The target was a DUF6082 family protein from Streptomyces, possibly a single domain of it. The site lay mainly on helices, with neighbouring loops, and the binder was an antibody Fv. All structures and outcomes here were computed, and no affinity was measured.

Target sequence: MQLLKANQLICTLSLRDRLGFVRDGDLPFFASMVMSSDVCRRYWNRFGDLRAQEAEGNERAEHFTRVLDQAARSHPQAQTTAA

Starting design: VH: EVQLVESGGGLVQPGGSLRLSCAASGFTSDVYFYHWVRQAPGKGLEWVASILTNIGYTSYADSVKGRFTISADTSKNTAYLQMNSLRAEDTAVYYCARLVWSLLSLVLLTEIKEYWGQGTLVTVSS VL: DIQMTQSPSSLSASVGDRVTITCRASQSIGNDLAWYQQKPGKAPKLLIYSASILQSGVPSRFSGSRSGTDFTLTISSLQPEDFATYYCQQWRFSTPPYTFGQGTKVEIK

Structure prediction before any mutation:
């Protein structure tokens, strides 16, 4: 059930990216926000390779999945504050 | 009911330090963006620092870089501003503001909720 | 850094007047601009975000618009409670500092 919500969120971001509502420099920022969710990271661990395979041959879709994959791999740990 | 309460302001000598707190109550969501905004007597608003707690993203105005540090404790719903090496020009009312979204509303850029405290006065004077 | 140039710095107006306030960003910020109202001794209040979206609870006489890097706040019919100082702020997440304009004080004529 929670993985379905993660899929909906990622598809929503994908749609906004394809429609040009996400400026090129901003996609990594929104990807990082999405991947701050444990559920979205679990979704990506399970389905990220399949989404990358489905994106083959489409430059924009390949860029999208690459940015999300990088965000999932580089997720910040629990707050390591400057304090 | 959502409330933001700033505390920690007061009188301090130049070169001194203060730690401001911004405690939030009554609301939970997915995404929290805290920012500190200050206003010197008779002057306009000046953005000071921000933290996006989900990813630890911090940013600072040039006038405070290296002297101020913003942080947050999400378990306490509290943001902090550590102010070191204070100068007379740092004298101001310091407001805390908190922007909140669900993850979906952030992705859609809709339904922003913004809350402000009433401010805490910092006076830097000999 | 993105500079926000706000004009005018002050204006005098009567109840019922249409008031317009402008901000210009020194570079493109898309629609990532907010408008605030501040009354003496009070915290700022968000009126409009994303250039044109009215915050919940804000009267419909307030509106915002964008043309390129020029942004406009309009009060269609000024009310007694609208005498305040107004600020714009750029809010593009990827491009701090999140700079305020210098403010526009709206005074009773």
């Amino acid at each position: 059930m929670q993985l379905l919500k993660a899929n909906q969120l990622i598809c929503t971001l994908s749609l906004r990216d394809r429609l040009g509502f996400v400026r090129d420099g901003d996609l990594p920022f929104f990807a990082s926000m999405v991947m701050s969710s444990d559920v979205c990271r679990r979704y990506w661990n399970r389905f990220g390779d399949l989404r990358a395979q489905e994106a083959e041959g489409n430059e924009r879709a390949e860029h999208f999945t690459r940015v999300l994959d990088q965000a999932a791999r580089s997720h910040p740990q629990a707050q390591t504050t400057a304090a | 009911e959502v409330q933001l309460v700033e505390s920690g302001g007061g009188l301090v000598q130049p070169g001194g330090s203060l730690r401001l707190s911004c405690a939030a109550s009554g609301f939970t969501s997915d995404v929290y963006f805290y920012h500190w905004v200050r206003q010197a007597p008779g002057k306009g608003l000046e953005w000071v620092a921000s933290i996006l707690t989900n990813i630890g993203y911090t940013s600072y105005a040039d006038s405070v870089k290296g002297r101020f540090t913003i942080s947050a404790d999400t378990s306490k719903n509290t943001a902090y501003l550590q102010m070191n090496s204070l100068r007379a020009e740092d004298t101001a009312v310091y407001y805390c503001a908190r922007l909140v979204w669900s993850l979906l509303s952030l992705v859609l850029l809709t339904e922003i909720k913004e809350y402000w405290g009433q401010g805490t006065l910092v006076t830097v004077s000999s | 850094d993105i500079q926000m140039t706000q004009s005018p710095s002050s204006l005098s107006a009567s109840v019922g007047d249409r008031v317009t306030i402008t901000c210009r960003a020194s570079q493109s910020i898309g629609n990532d601009l907010a408008w605030y109202q501040q009354k003496p001794g009070k915290a700022p209040k968000l009126l409009i975000y994303s250039a044109s979206i009215l915050q919940s609870g804000v009267p419909s006489r307030f509106s915002g618009s964008r043309s390129g890097t020029d942004f406009t706040l309009t009060i269609s019919s000024l009310q007694p409670e609208d005498f305040a100082t107004y600020y714009c702020q750029q809010w593009r997440f990827s491009t701090p500092p999140y700079t305020f304009g210098q403010g526009t004080k709206v005074e009773i004529k």

Numbering runs sequentially along each chain rather than by an antibody scheme. Binder residues are marked heavy-chain or light-chain, and all others belong to the target. Each trial altered the baseline, the best design so far, and its swaps were carried forward only where stated.

Trial 1 swapped heavy-chain L to W at position 52 and L to F at position 106, and light-chain G to Y at position 30. Both leucines had touched M33, the first also F29, while the glycine had grazed R23. The binder was predicted to hold the target far more tightly, and became the baseline. Heavy-chain W52 kept its partners, heavy-chain F106 spanned F29, F30 and M33, and light-chain Y30 lay against R23. The larger rings probably covered more surface, though no swap was isolated.

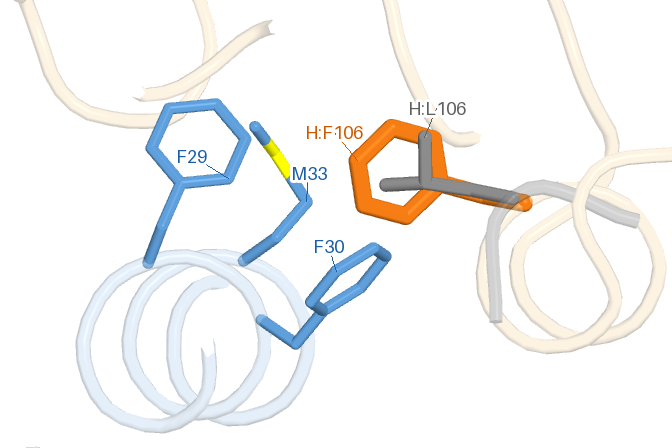
Heavy-chain L to F at position 106 beside F29, F30 and M33, with the old side chain gray, the new one orange and target residues blue. Throughout, dashed lines are the polar contacts of just the one model drawn; only those that persist from model to model count as bonds in the text.

Trial 2 swapped heavy-chain L to D at position 103, F to D at position 106 and V to P at position 107, and light-chain S to H at position 94. The heavy-chain residues had covered a largely hydrophobic face including L9, L13, F30 and M33, and the serine had hydrogen-bonded to D26. Predicted binding deteriorated sharply, and no reliable pose emerged. Carboxylates are costly to bury, and proline may have disturbed the backbone hydrogen bond from heavy-chain position 107 to R16.

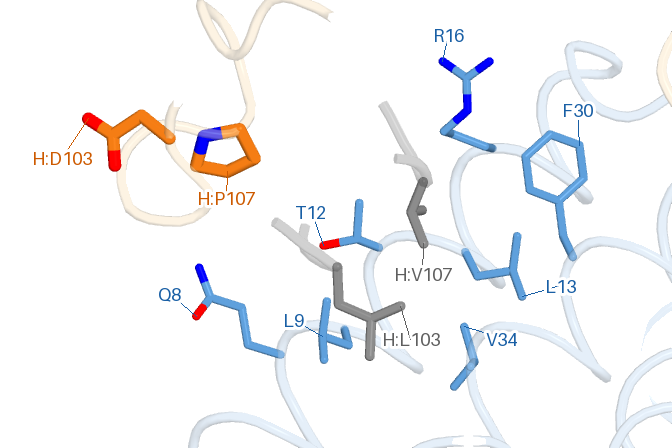
Heavy-chain V to P at position 107 and L to D at position 103, overlaid on the baseline pose near L9, R16 and V34.

Trial 3 swapped heavy-chain V to F at position 31, Y to E at position 57, L to R at position 103 and V to I at position 107. These had touched, respectively, M33; F29; L9, M33 and V34; and T12, L13 and R16. The target was expected to be bound far worse. Heavy-chain R103 retained only L9, and heavy-chain E57 hardly reached F29. Placing charge against hydrophobic residues was a plausible cause.

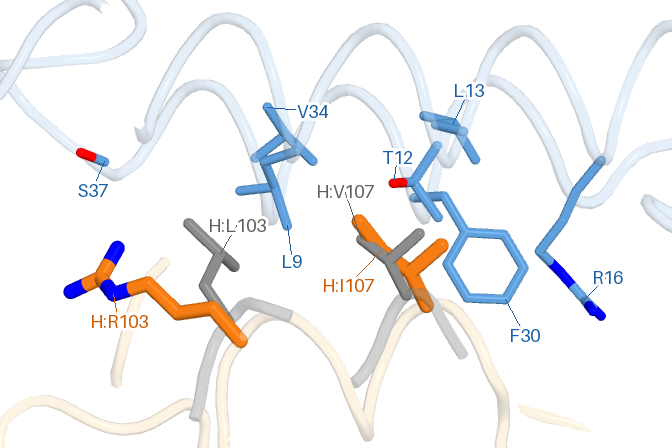
Heavy-chain V to I at position 107 and L to R at position 103 near L9, L13 and V34.

Trial 4 swapped heavy-chain E to G at position 111 and K to R at position 113, and light-chain W to G at position 91. None had made lasting contact with the target. The swaps made little difference to modelled binding. The new residues also stayed clear of the target, which probably explained the tolerance.

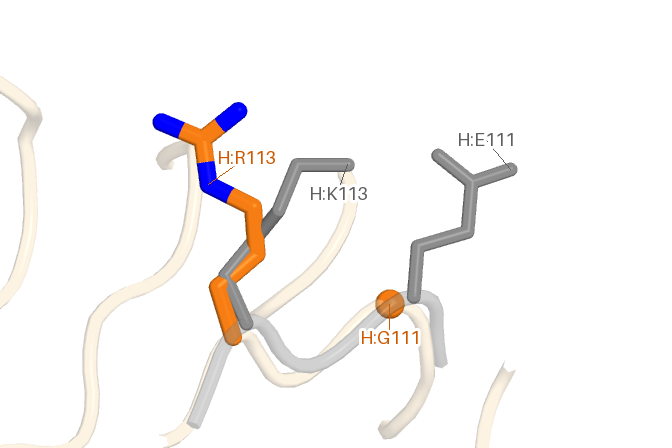
Heavy-chain E to G at position 111 and K to R at position 113, with no target residue near enough to draw.

Trial 5 swapped heavy-chain F to P at position 106 and L to I at position 109. Both had rested on F30, the phenylalanine also on F29 and M33. The pair was expected to weaken the complex greatly, and the binder could not be placed with confidence. Proline removed a broad ring and may have distorted the CDR-H3 loop.

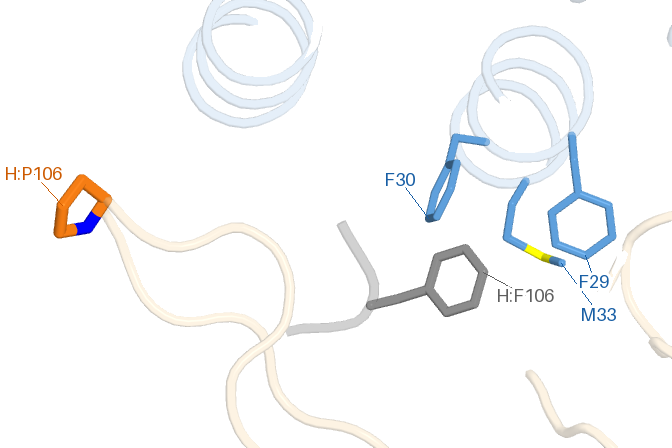
Heavy-chain F to P at position 106, overlaid on the baseline pose beside F29, F30 and M33.

Trial 6 swapped heavy-chain V to L at position 31 and F to S at position 106, and light-chain Y to I at position 30 and F to W at position 93. These had touched, respectively, M33; F29, F30 and M33; R23; and F29. The binder was predicted to hold on far more loosely, with no dependable pose. A small, polar serine probably left the hydrophobic patch uncovered, although the other swaps may have contributed.

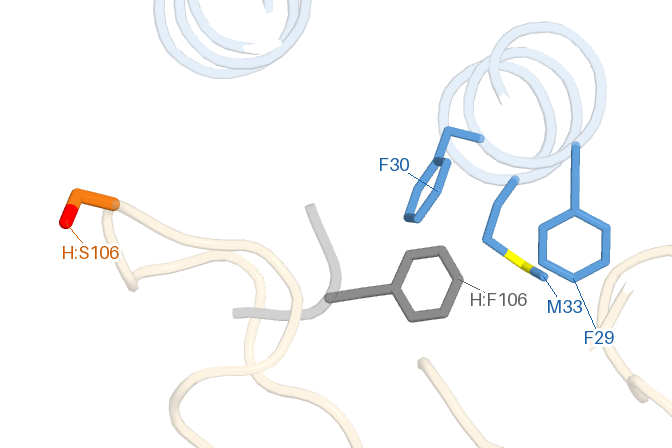
Heavy-chain F to S at position 106, overlaid on the baseline pose beside F29, F30 and M33.

Trial 7 swapped heavy-chain F to Y at position 106 and L to A at position 108. The phenylalanine had covered F29, F30 and M33, and the leucine T12. Computed binding deteriorated greatly. The tyrosine lost F29, and the alanine only brushed T12 and R16. The added hydroxyl may have suited the nonpolar patch poorly, but its effect could not be separated from the loss of leucine.

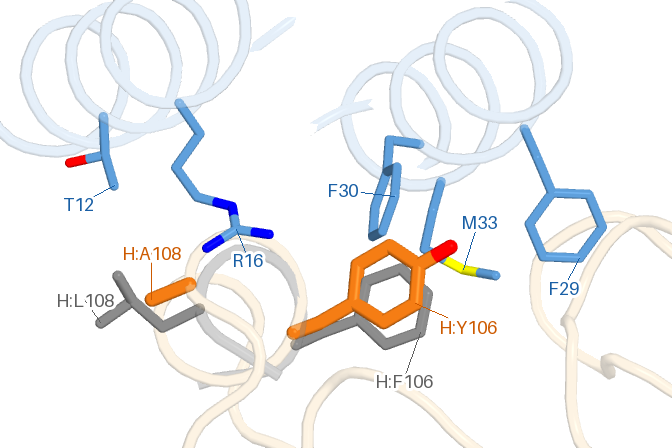
Heavy-chain F to Y at position 106 and L to A at position 108 near T12, R16, F29, F30 and M33.

Trial 8 swapped heavy-chain N to S at position 54 and L to P at position 108, and light-chain S to D at position 94. The asparagine had hydrogen-bonded to S36, the leucine had touched T12, and the serine had hydrogen-bonded to D26. The target was predicted to be bound far worse, and the pose was uncertain. A shortened hydrogen-bonding side chain, a loop proline and an acid facing D26 were all possible causes.

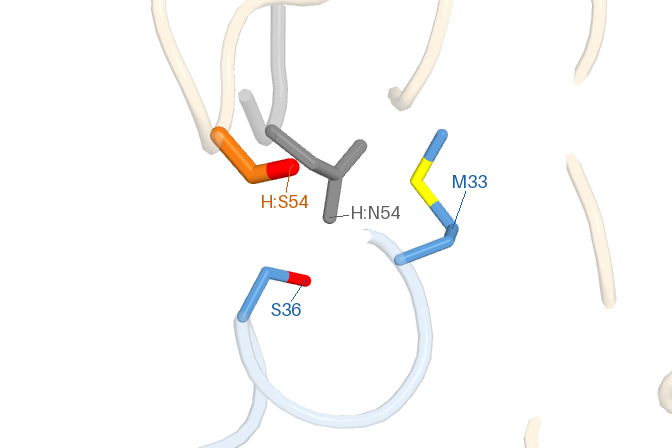
Heavy-chain N to S at position 54, overlaid on the baseline pose beside M33 and S36.

Trial 9 swapped heavy-chain I to T at position 55 and L to Y at position 103, and light-chain R to N at position 92. The isoleucine had touched F29, S32 and M33, the leucine L9, M33 and V34, and the arginine had formed a salt bridge with D26. These swaps badly hurt modelled binding, leaving no trustworthy pose. Added polarity at two hydrophobic contacts and removal of the charge pair probably contributed.

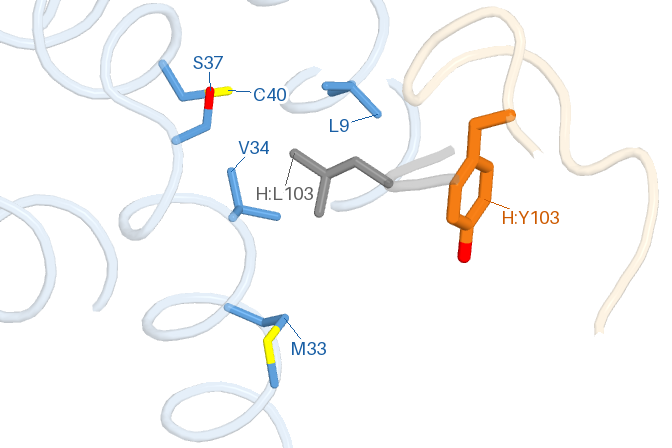
Heavy-chain L to Y at position 103, overlaid on the baseline pose near L9, M33 and V34.

Trial 10 swapped heavy-chain Y to K at position 57 and V to L at position 107, and light-chain F to L at position 93 and P to M at position 96. Both aromatics had touched F29, the valine T12, L13 and R16, and the proline nothing steadily. The set was expected to strengthen the complex, and the variant became the baseline. Heavy-chain L107 reached L9, L13, F30 and V34 while keeping the backbone bond to R16. This longer reach was the likeliest benefit, since the other new residues made little or no contact.

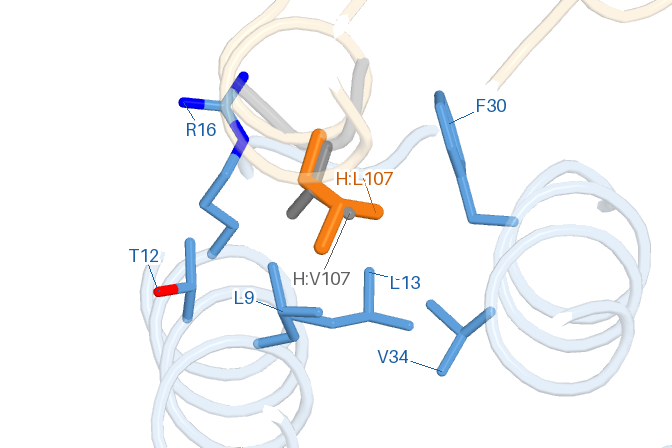
Heavy-chain V to L at position 107 among L9, L13, R16, F30 and V34.

Trial 11 swapped heavy-chain L to Y at position 107, L to I at position 108 and L to V at position 109, and light-chain S to D at position 94. The leucines had together covered L9, T12, L13, F30 and V34, and the serine had bonded to D26. The predicted hold was far looser, and no convincing pose was found. Tyrosine may have been too bulky, and the aspartate may have repelled D26.

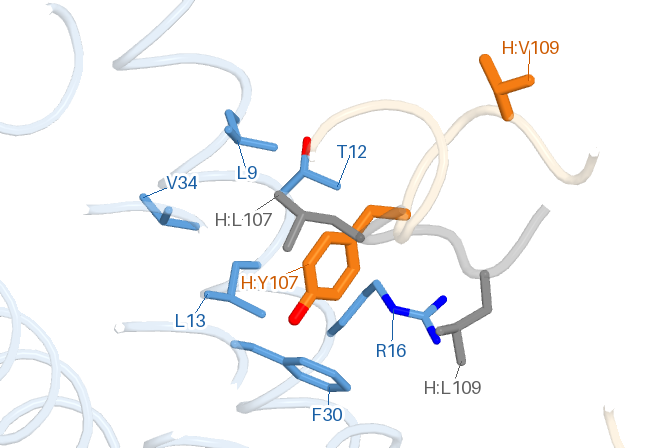
Heavy-chain L to Y at position 107 and L to V at position 109 near L9, L13, F30 and V34.

Trial 12 swapped heavy-chain L to F at position 104, and light-chain R to H at position 92 and S to Q at position 94. The leucine had touched L9, and the other two had engaged D26. Predicted binding remained comparable. The phenylalanine touched L9 and T12, the histidine hydrogen-bonded to D26, and the glutamine bonded to the G25 backbone. These substitute contacts apparently offset the lost salt bridge.

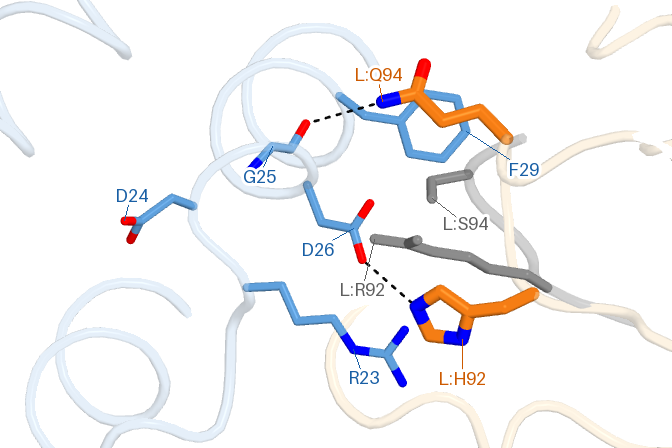
Light-chain R to H at position 92 and S to Q at position 94 near R23, G25, D26 and F29.

Trial 13 swapped heavy-chain S to D at position 105 and E to G at position 111, neither of which had steadily touched the target. The target was expected to be bound better, and this design became the baseline. Neither new residue made steady contact, although heavy-chain L109 now met R16. The contacts did not clearly explain the gain, which may have reflected a change in loop shape.

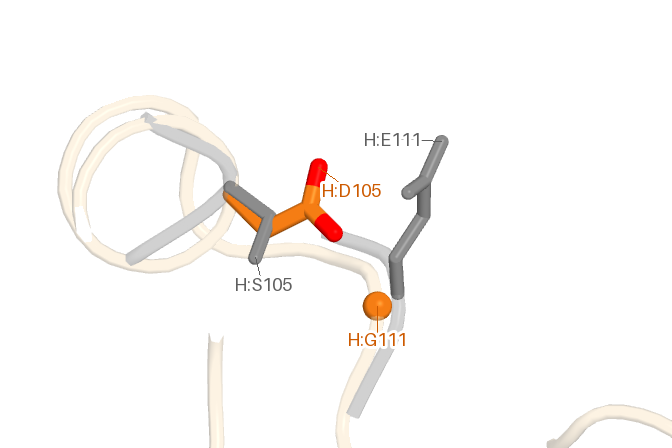
Heavy-chain S to D at position 105 and E to G at position 111, with no target residue near enough to draw.

Trial 14 swapped heavy-chain I to L at position 55, L to D at position 103 and L to V at position 104. These had touched, respectively, F29, S32 and M33; L9, M33 and V34; and L9 and T12. The swaps severely hurt computed binding. Heavy-chain L55 kept its partners, but the aspartate lost M33 and V34, the valine made only glancing contacts, and heavy-chain N54 lost its bond to S36. A new salt bridge from the aspartate to K5 apparently could not compensate.

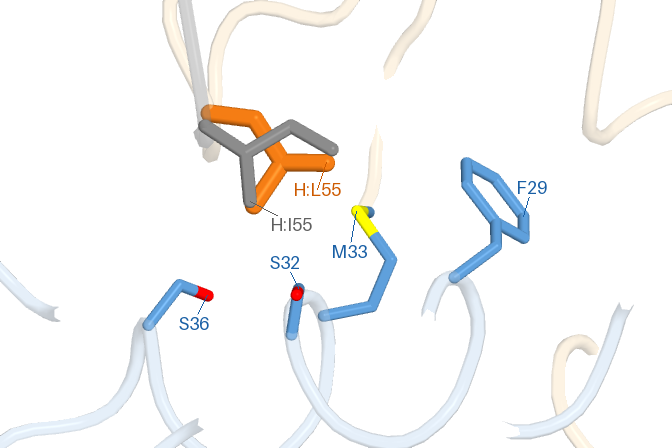
Heavy-chain I to L at position 55 beside F29, S32, M33 and S36.

Trial 15 swapped light-chain L to S at position 93 and S to D at position 94. The leucine had touched F30, and the serine F29 and D26. The pair was expected to weaken the complex. The new serine made no steady contact, and the aspartate sat near D26, so lost packing and charge repulsion were both plausible causes.

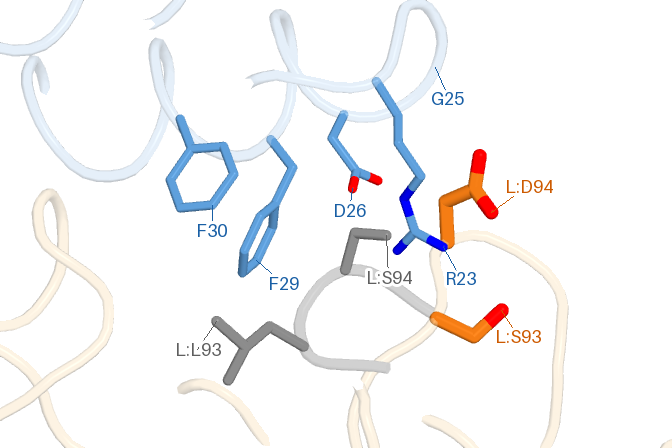
Light-chain S to D at position 94 and L to S at position 93 near D26, F29 and F30.

Trial 16 swapped heavy-chain L to S at position 108, and light-chain Y to M at position 30 and R to Y at position 92. The leucine had grazed T12, both light-chain residues had touched R23, and the arginine had paired with D26. The binder was predicted to hold on more loosely. Both R23 contacts persisted, but the new tyrosine made no bond to D26, and heavy-chain L109 lost R16. Either loss may have mattered.

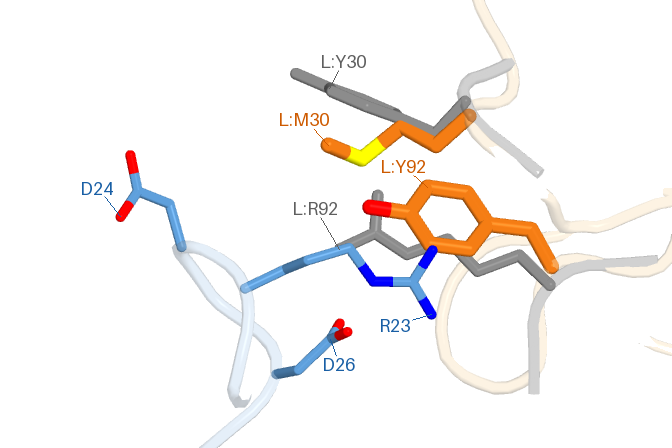
Light-chain R to Y at position 92 and Y to M at position 30 near R23, D24 and D26.

Trial 17 swapped heavy-chain I to M at position 55 and L to S at position 107. The isoleucine had touched F29, S32 and M33, and the leucine L9, F30 and V34. Modelled binding deteriorated sharply. The methionine lost M33, and the serine kept only the backbone bond to R16, suggesting that this bond was insufficient without hydrophobic packing.

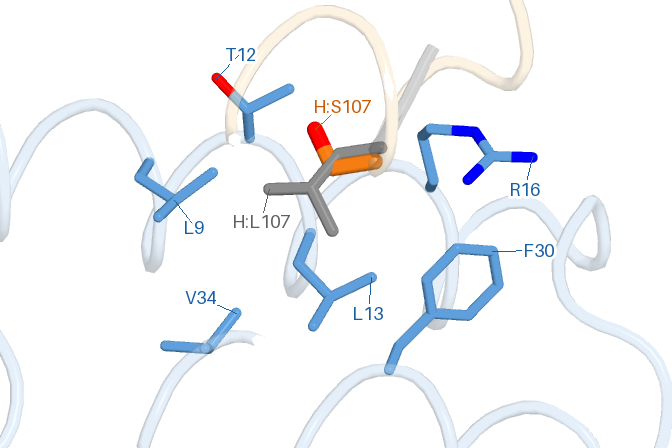
Heavy-chain L to S at position 107 near L9, R16, F30 and V34.

Trial 18 swapped heavy-chain N to R at position 54 and L to F at position 108. The asparagine had touched M33 and bonded to S36, and the leucine had skimmed T12. The target was expected to be bound worse. The arginine kept both partners and the phenylalanine lay against T12 and R16, but heavy-chain L107 lost F30 and V34. The added bulk may have shifted the loop.

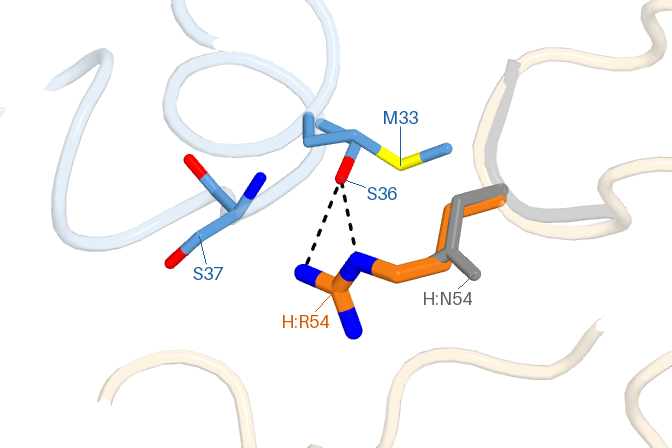
Heavy-chain N to R at position 54 beside M33, S36 and S37.

The best design came from trial 13 and carried the swaps of trials 1, 10 and 13. It had a confidently modelled interface and was predicted to bind far better than the starting design.

Final design: VH: EVQLVESGGGLVQPGGSLRLSCAASGFTSDVYFYHWVRQAPGKGLEWVASIWTNIGKTSYADSVKGRFTISADTSKNTAYLQMNSLRAEDTAVYYCARLVWSLLDFLLLTGIKEYWGQGTLVTVSS VL: DIQMTQSPSSLSASVGDRVTITCRASQSIYNDLAWYQQKPGKAPKLLIYSASILQSGVPSRFSGSRSGTDFTLTISSLQPEDFATYYCQQWRLSTMPYTFGQGTKVEIK

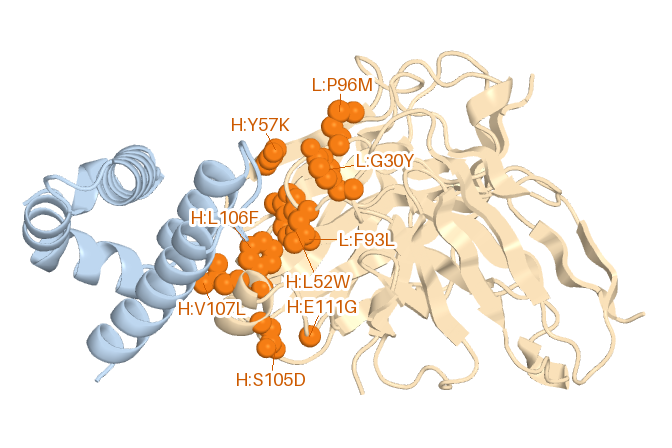
The whole final complex, with the target pale blue, the binder pale orange and side chains differing from the start as orange spheres.

The predictions favored hydrophobic cover of the target's L9, F29, F30, M33 and V34. Heavy-chain L103, F106 and L107 formed its core, supported by heavy-chain W52, I55, L104 and L109 and light-chain L93. At the edges, they favored a backbone bond from heavy-chain position 107 to R16, heavy-chain N54 against S36, light-chain Y30 against R23, and polar partners for the loop around D26 at light-chain positions 92 and 94, either arginine and serine or histidine and glutamine.

Because swaps always came in groups, the cautions were inferences. The predictions disfavored charged residues or tyrosine at heavy-chain position 103, serine, proline or tyrosine at heavy-chain positions 106 and 107, and aspartate at heavy-chain position 106 or at light-chain position 94, where it faced the target's D26.